The target is a GNAT family N-acetyltransferase from Streptomyces.

Target sequence: MDLPQPLTLRPFRPAADAPTLRSWLSGPTDLMTWAGPNFRWPLDDAQLTAYAAEPGRRTWTGVSPDGTPLGHVSLADGRLGRVLIAPGARGRGLGERLVSLAVRVGFDELDLPEIVLGVWTHNTAALRIYEKLGFRTTATLEAVETVDGTPWSVHRMRLTASDRRQ

Starting minibinder sequence: SIITLADLMEDLKDDPDFLVLLAEIRAMKPVFAREGRAAGLSEAEIARRYRIYFTRNVSFYYMRFNGIF

Structure prediction before any mutation:
């Protein structure tokens, strides 16, 4: 069995972490995939500062044991999102670990009754992670965005505290 | 379940903040027509661009209000 590298969460620091986070996104399509319609390209420090300061939002950098930033995740009033893994670190189970850590914070520290998220229907890697962690699709919104002439649809997914323990 | 734009509009029909947004979205239709014609776009392309704009703004409102993104 090949265990993933230990990953821990620390608070996202916009001033210190923004250049690294921006480096993980290569264009407006990546930005839309990561965050939906909530930012504009080019992504800048002002946008990330405002995002991190939103009331009810917690943001984290996922770090390796030596402190190297490898990922980003957010919870905002029970909404999980902004899940991103550094491009060179993908395919190593770190996305699942990152989401699992945020879910634990939501249920165990914040006492949330449920966690919800949105995921583009074509983002099959993310969808597989969420399904594996017990999230279930509750709705699919058709053609809510158009990217390079292609309509994108989104699944709304949900995990309840009671379903987590089963 | 599958949710269409029509379903979103029905769910939001009594939301006063949405109705203000919807009026603003609709007020842009003649702007798309004027600017599209000035740019040499066909009527079909103008309609397509407005439909994308309309869908984007309604969907963004719905998604933010319902915790999707």
């Amino acid at each position: 069995m090949d265990l993933p590298q230990p990953l821990t969460l620390r608070p996202f620091r916009p001033a210190a972490d923004a250049p690294t986070l921006r480096s993980w996104l290569s264009g407006p399509t990546d930005l839309m995939t990561w965050a939906g319609p909530n930012f504009r390209w080019p992504l800048d420090d002002a946008q990330l500062t405002a995002y991190a300061a939103e009331p009810g939002r917690r943001t984290w950098t996922g770090v390796s044991p030596d402190g190297t930033p490898l990922g980003h995740v957010s919870l905002a009033d029970g909404r999980l999102g902004r899940v991103l893994i550094a491009p060179g670190a993908r395919g190593r189970g770190l996305g699942e670990r990152l989401v699992s850590l945020a879910v634990r914070v939501g249920f165990d520290e914040l006492d949330l009754p449920e966690i919800v998220l949105g995921v583009w229907t074509h983002n099959t890697a993310a969808l597989r992670i969420y399904e594996k962690l017990g999230f279930r699709t509750t709705a699919t919104l058709e053609a809510v965005e158009t990217v390079d002439g292609t309509p994108w649809s989104v699944h709304r997914m949900r995990l309840t505290a009671s379903d987590r323990r089963q | 379940s599958i949710i269409t734009l029509a379903d979103l509009m029905e769910d939001l029909k009594d939301d006063p903040d949405f109705l203000v947004l919807l009026a603003e979205i609709r007020a842009m239709k003649p702007v798309f027509a004027r600017e599209g014609r000035a740019a040499g776009l066909s009527e079909a392309e103008i309609a397509r661009r407005y439909r994308i704009y309309f869908t984007r703004n309604v969907s963004f409102y719905y998604m933010r209000f319902n915790g999707i993104f």

All structures and binding effects described here are computed, not measured.

The first mutant carries Phe69→Leu at the binder's C-terminus, where the ring rests against target Gly36, Pro37, Gly118, Trp120 and Val154. The mutant is predicted to hold the target far more loosely than the starting design, which remains the running best. No reliable binding mode emerges, suggesting that leucine cannot replace the broad aromatic surface.

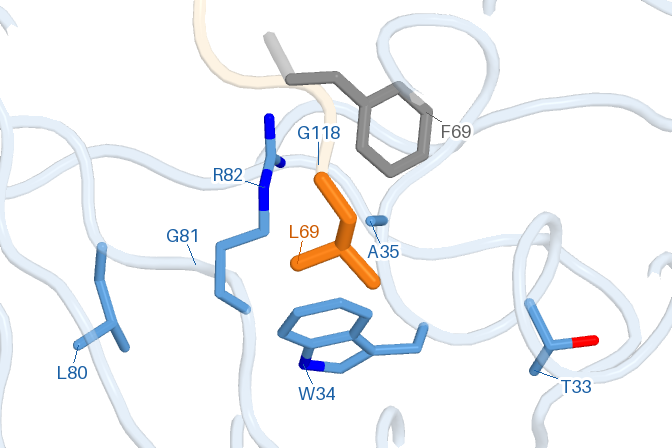
Phe69→Leu near target Ala35, Arg82 and Gly118, with the old side chain gray, the new one orange and target residues blue. Throughout, dashed lines are the polar contacts of just the one model drawn; the text goes by what most predictions agree on, which may be fewer bonds.

Leu8→Met alters a helix 1 contact with target Leu141, while Phe18→Tyr and Pro30→Ala alter helix 2 residues with no lasting target contact. Together they are a predicted gain for binding, and all three enter the running best. Met8 still meets target Leu141, binder Phe69 gains target Val119, and binder Thr55 eases off target Val144. Replacing proline may steady helix 2, but no edit can be credited individually.

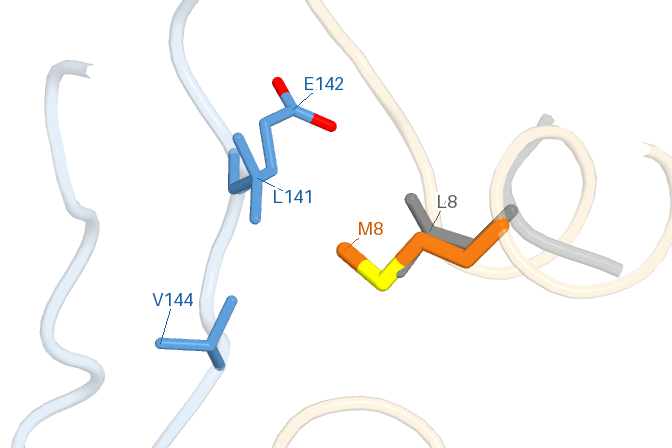
Leu8→Met beside target Leu141, Glu142 and Val144.

Ile2→Met changes a binder strand residue lying against target Thr140 and Glu142. The binder is expected to bind as before, and the edit is dropped. Methionine reaches the same partners, so isoleucine's branched shape appears unnecessary.

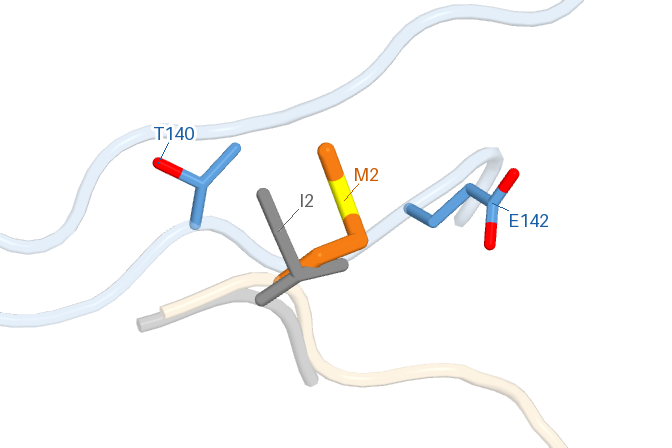
Ile2→Met beside target Thr140 and Glu142.

Ile3→His is paired with Met63→Trp. Ile3 contacts target Ala139 and Leu141 and pairs its backbone with Thr140 and Glu142; Met63, in helix 3, covers target Pro37, Leu141 and Val144. The pair is a large predicted loss and is discarded. The mutant cannot be placed with confidence, perhaps because polar histidine, bulky tryptophan or both fit this hydrophobic patch poorly.

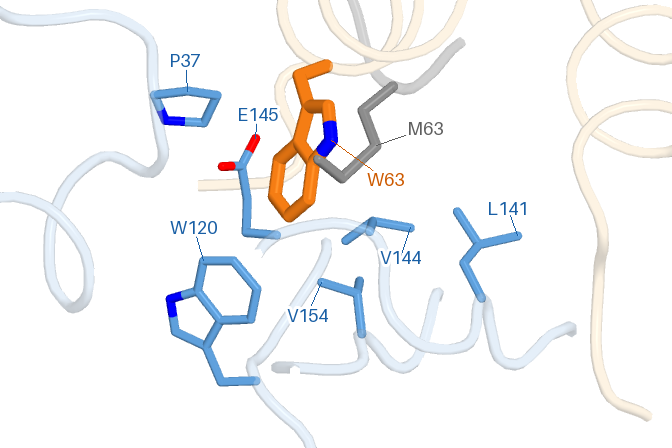
Met63→Trp among target Pro37, Leu141 and Val144.

The next mutant combines Arg56→His, Arg64→Ala and Gly67→Tyr. In helix 3, Arg56 forms a salt bridge with target Glu145 and Arg64 grazes target Pro37 and Asn38; Gly67, in the terminal loop, brushes target Arg79. The substitutions are neutral for predicted affinity and are not kept. His56 hydrogen-bonds to target Glu145 and meets Pro37, while Ala64 and Tyr67 make little or no contact. New hydrogen bonds here and elsewhere may offset the lost salt bridge.

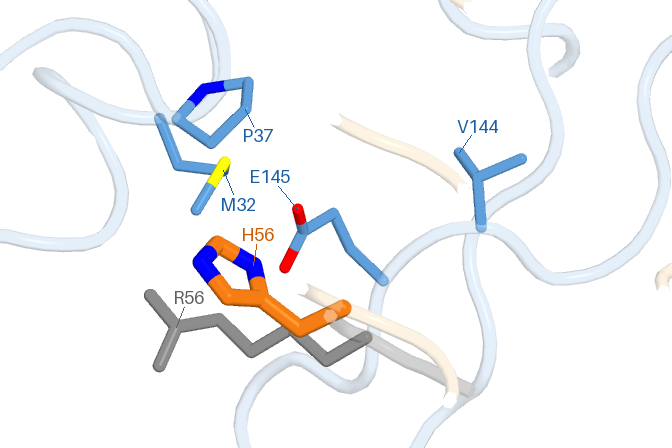
Arg56→His near target Pro37 and Glu145.

Ile2→Lys puts a positive charge where isoleucine touches target Thr140 and Glu142. The modelled binder holds on about as tightly as the running best, which stands. Lys2 forms a salt bridge with target Glu142 but leaves Thr140, apparently an even trade.

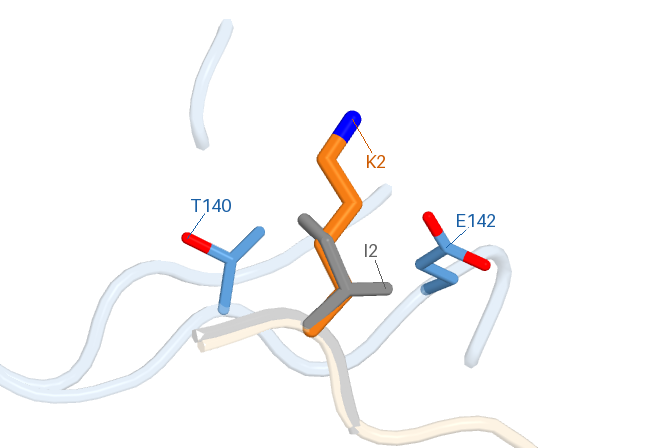
Ile2→Lys beside target Thr140 and Glu142.

Ser1→Trp and Met63→Leu change, respectively, a backbone partner of target Thr140 and the side chain spanning target Pro37, Leu141 and Val144. The predictions indicate a large loss for binding, and neither edit is retained. No dependable complex is found. Branched leucine may lack methionine's reach, although the large terminal tryptophan could also be responsible.

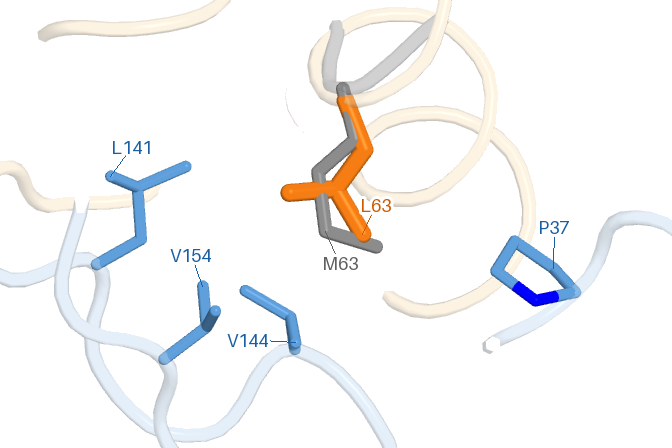
Met63→Leu among target Pro37, Leu141 and Val144.

Ser1→Phe and Ile2→Lys, on the strand along target Thr140 and Glu142, accompany Ile68→Tyr, at a loop residue nestled against target Leu141, Val154 and Arg156. The binder is expected to bind more loosely, so the running best is unchanged. Phe1 keeps its backbone bond and Lys2 again bridges to target Glu142. Tyr68 adds target His155 and a backbone bond to Gly118, but binder Phe69 loses target Asn38 and Val119. Since Lys2 alone is neutral, the tyrosine may be disturbing its neighbor, though an effect of Phe1 is not excluded.

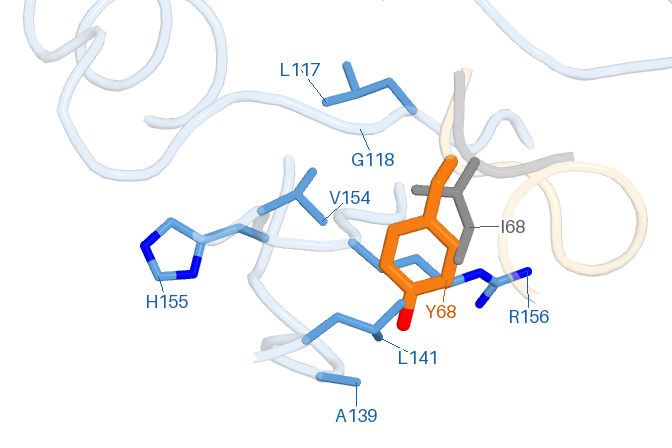
Ile68→Tyr among target Leu141, Val154, His155 and Arg156.

Phe60→Tyr adds a hydroxyl to a helix 3 ring that lies against target Pro37 and Glu145. The edit is computed to be binding-neutral and is set aside. Tyr60 hydrogen-bonds to target Glu145, a benefit possibly cancelled as binder Phe69 loses its backbone bond to target Asn38.

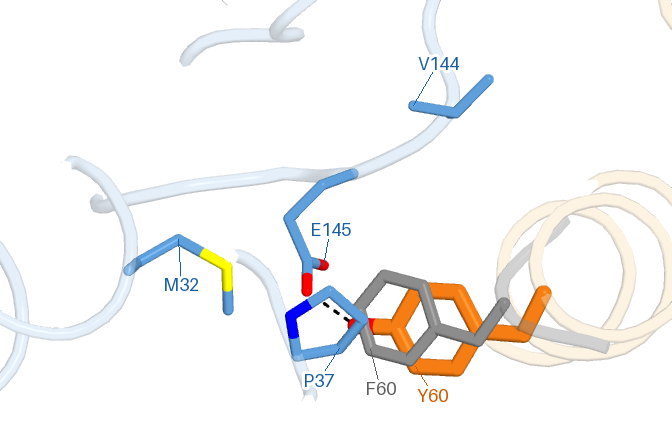
Phe60→Tyr near target Pro37 and Glu145.

Ile3→Lys, Phe60→Val and Phe69→Ala alter the strand contact with target Ala139 and Leu141, the helix contact with target Pro37 and Glu145, and the terminal contact around target Trp120. The substitutions sharply reduce predicted affinity and are rejected. No credible bound arrangement remains, plausibly because hydrophobic surface is removed at all three sites.

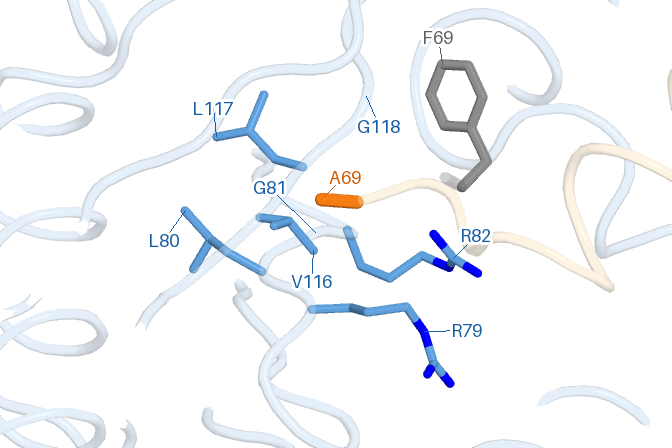
Phe69→Ala, overlaid on the running best's pose, near target Arg79, Arg82 and Gly118.

Ser1→His changes the residue whose backbone pairs with target Thr140. The binder is predicted to hold on about as tightly as the running best, and the edit is not adopted. The pairing persists, as expected for a main-chain interaction, and a new contact between binder Phe60 and target Met32 brings no evident benefit.

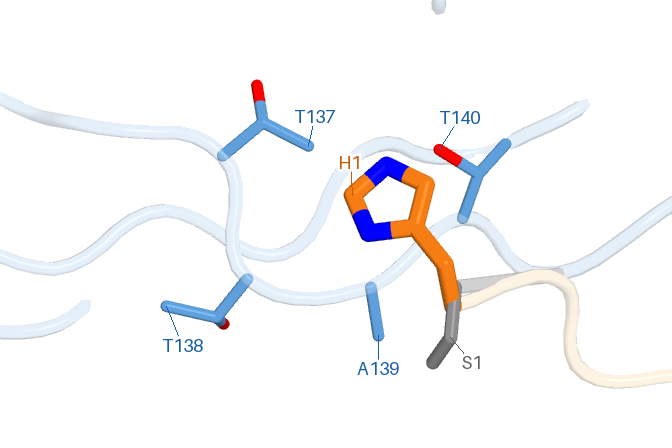
Ser1→His beside target Thr138, Ala139 and Thr140.

Thr55→Leu, Gly67→Ala and Phe69→Leu are made together. Thr55, in helix 3, skims target Ala143 and Val144, Gly67 skims target Arg79, and Phe69 occupies the site around target Trp120. The computed result is a large loss, and the running best stands. The binder's placement is uncertain, as with Phe69→Leu alone, which may be sufficient explanation.

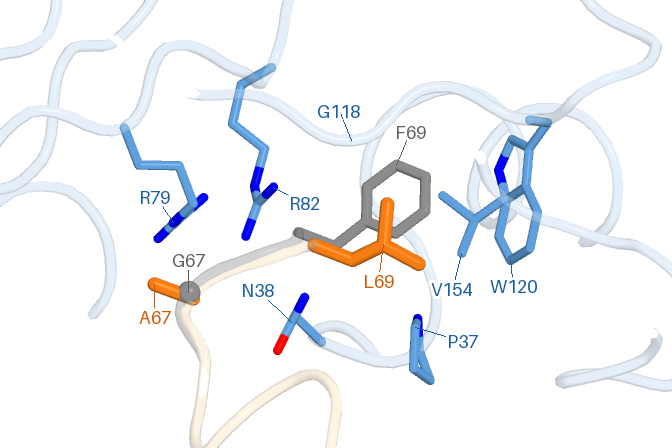
Phe69→Leu and Gly67→Ala near target Arg79, Gly118 and Trp120.

Ile2→Thr, beside target Thr140 and Glu142, is combined with Gly67→Pro, at the edge of target Arg79. The binder is expected to bind far more loosely, and both edits are dropped. There is no trustworthy pose to interpret. Position 2 tolerates methionine and lysine, so rigid proline distorting the terminal loop is the likelier cause, though threonine is not tested alone.

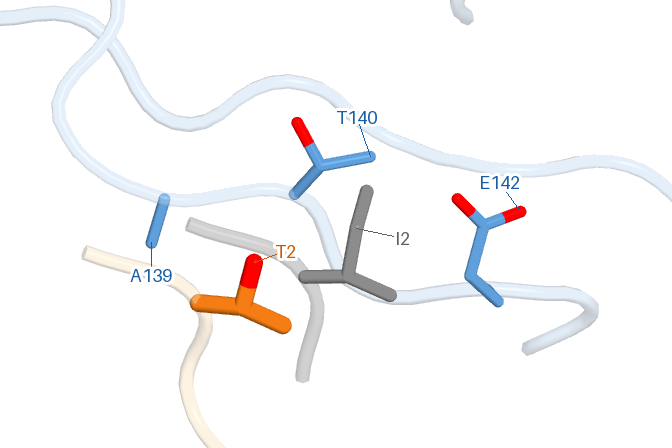
Ile2→Thr beside target Ala139, Thr140 and Glu142.

Arg56→Glu reverses the charge facing target Glu145, Ser59→Ala trims a helix 3 residue touching target Val144, and Phe69→Leu replaces the ring beside target Trp120. The combination is a predicted loss and is not kept. Ala59 retains its contact, but Leu69 rests only on target Gly118. Glu56 hydrogen-bonds to the backbone of target Thr146 yet sits near the like charge of Glu145. Repulsion and lost packing probably both contribute; the contacts do not explain why the loss is milder than with Phe69→Leu alone.

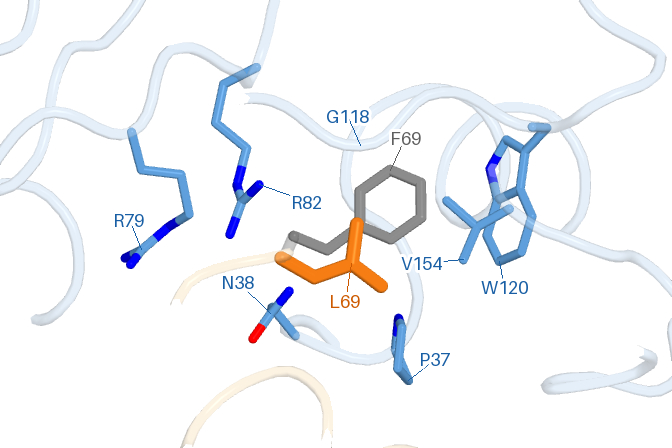
Phe69→Leu near target Gly118, Trp120 and Val154.

Ser1→Thr changes the backbone partner of target Thr140, and Ile68→Lys the side chain against target Leu141, Val154 and Arg156. The substitutions reduce modelled affinity and are discarded. Thr1 keeps its bond, but the binder shifts: Lys68 only grazes target Glu114 and Val116, and binder Met63 loses target Pro37 and Val144. Lysine probably suits neither the hydrophobic site nor the nearby arginine.

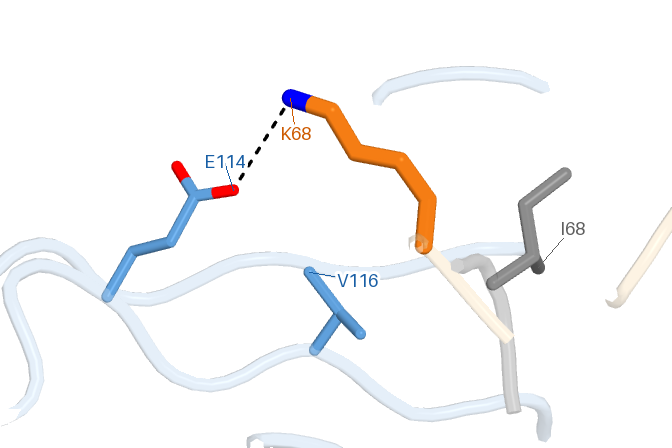
Ile68→Lys near target Glu114 and Val116, with the earlier binder overlaid on the new pose.

Phe60→His places a smaller, polar ring at the contact with target Pro37 and Glu145. The mutant is predicted to hold on more tightly and becomes the running best. His60 stays against target Pro37 and hydrogen-bonds to Glu145, while the backbone of binder Asn66 bonds to target Arg156. Tyrosine also bonds to that glutamate without a gain, so histidine's advantage may lie in doing so from a more compact ring.

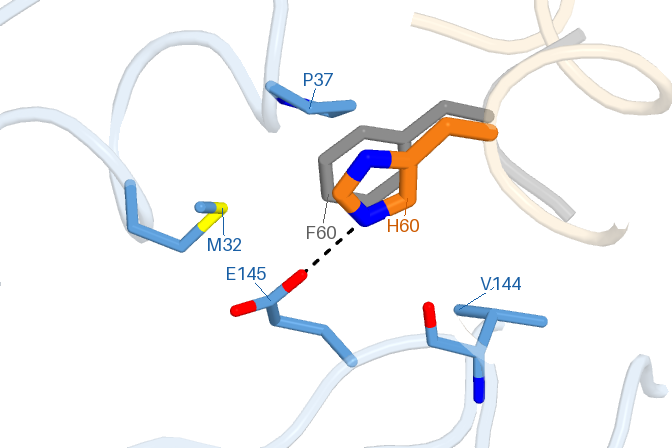
Phe60→His near target Pro37, Val144 and Glu145.

Asp11→Ala in helix 1 and Phe65→Lys in helix 3 change residues with no persistent target contact. The pair is a predicted gain for binding and is carried forward. Neither new residue engages the target, so contacts do not explain the result; an effect on the binder's own fold is possible.

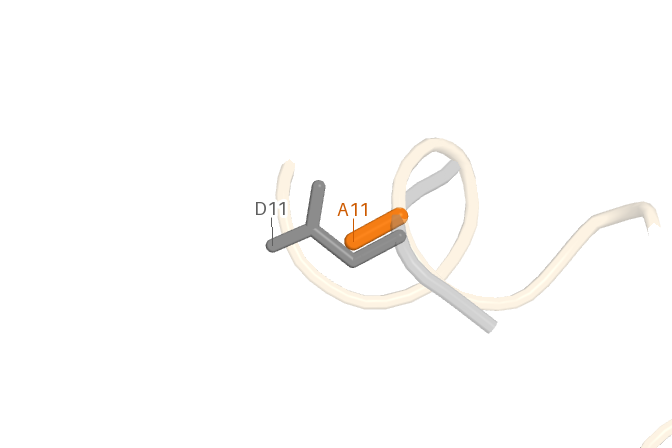
Asp11→Ala, with no target residue close enough to be drawn.

This last mutant is the best design overall, and its predicted binding is far better than that of the start, with a confidently modelled interface. It carries Leu8→Met, Asp11→Ala, Phe18→Tyr, Pro30→Ala, Phe60→His and Phe65→Lys.

Final sequence: SIITLADMMEALKDDPDYLVLLAEIRAMKAVFAREGRAAGLSEAEIARRYRIYFTRNVSHYYMRKNGIF

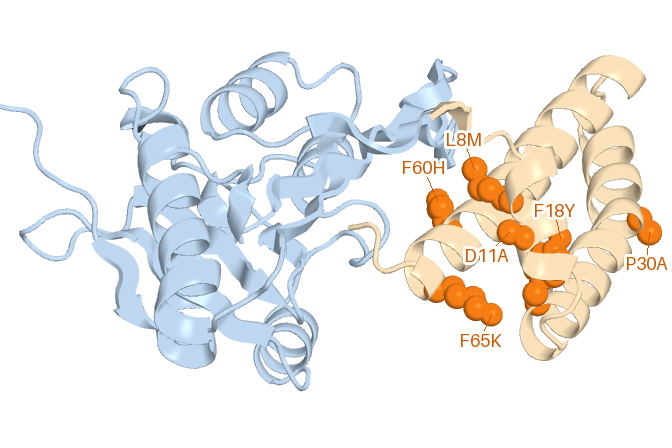
The final complex, with the target pale blue, the binder pale orange and side chains that differ from the start as orange spheres.

The predictions favor a binder whose first strand pairs with the backbone of target Thr140 and Glu142, with some side-chain freedom at positions 1 and 2. Hydrophobic binder residues Ile3, Met8 and Tyr62 cover target Leu141, while Ser59 and Met63 of the binder meet target Val144. Target Glu145 is best served by a positive or hydrogen-bonding residue at binder position 56 and a compact polar ring at 60. The binder's terminal loop does best with aliphatic Ile68 and aromatic Phe69, and edits away from the interface can also help. The clearest change to avoid is shrinking Phe69. On the evidence of combined edits only, the predictions also disfavor polar residues at 3, a negative charge at 56, leucine or tryptophan at 63, proline at 67, and lysine or tyrosine at 68.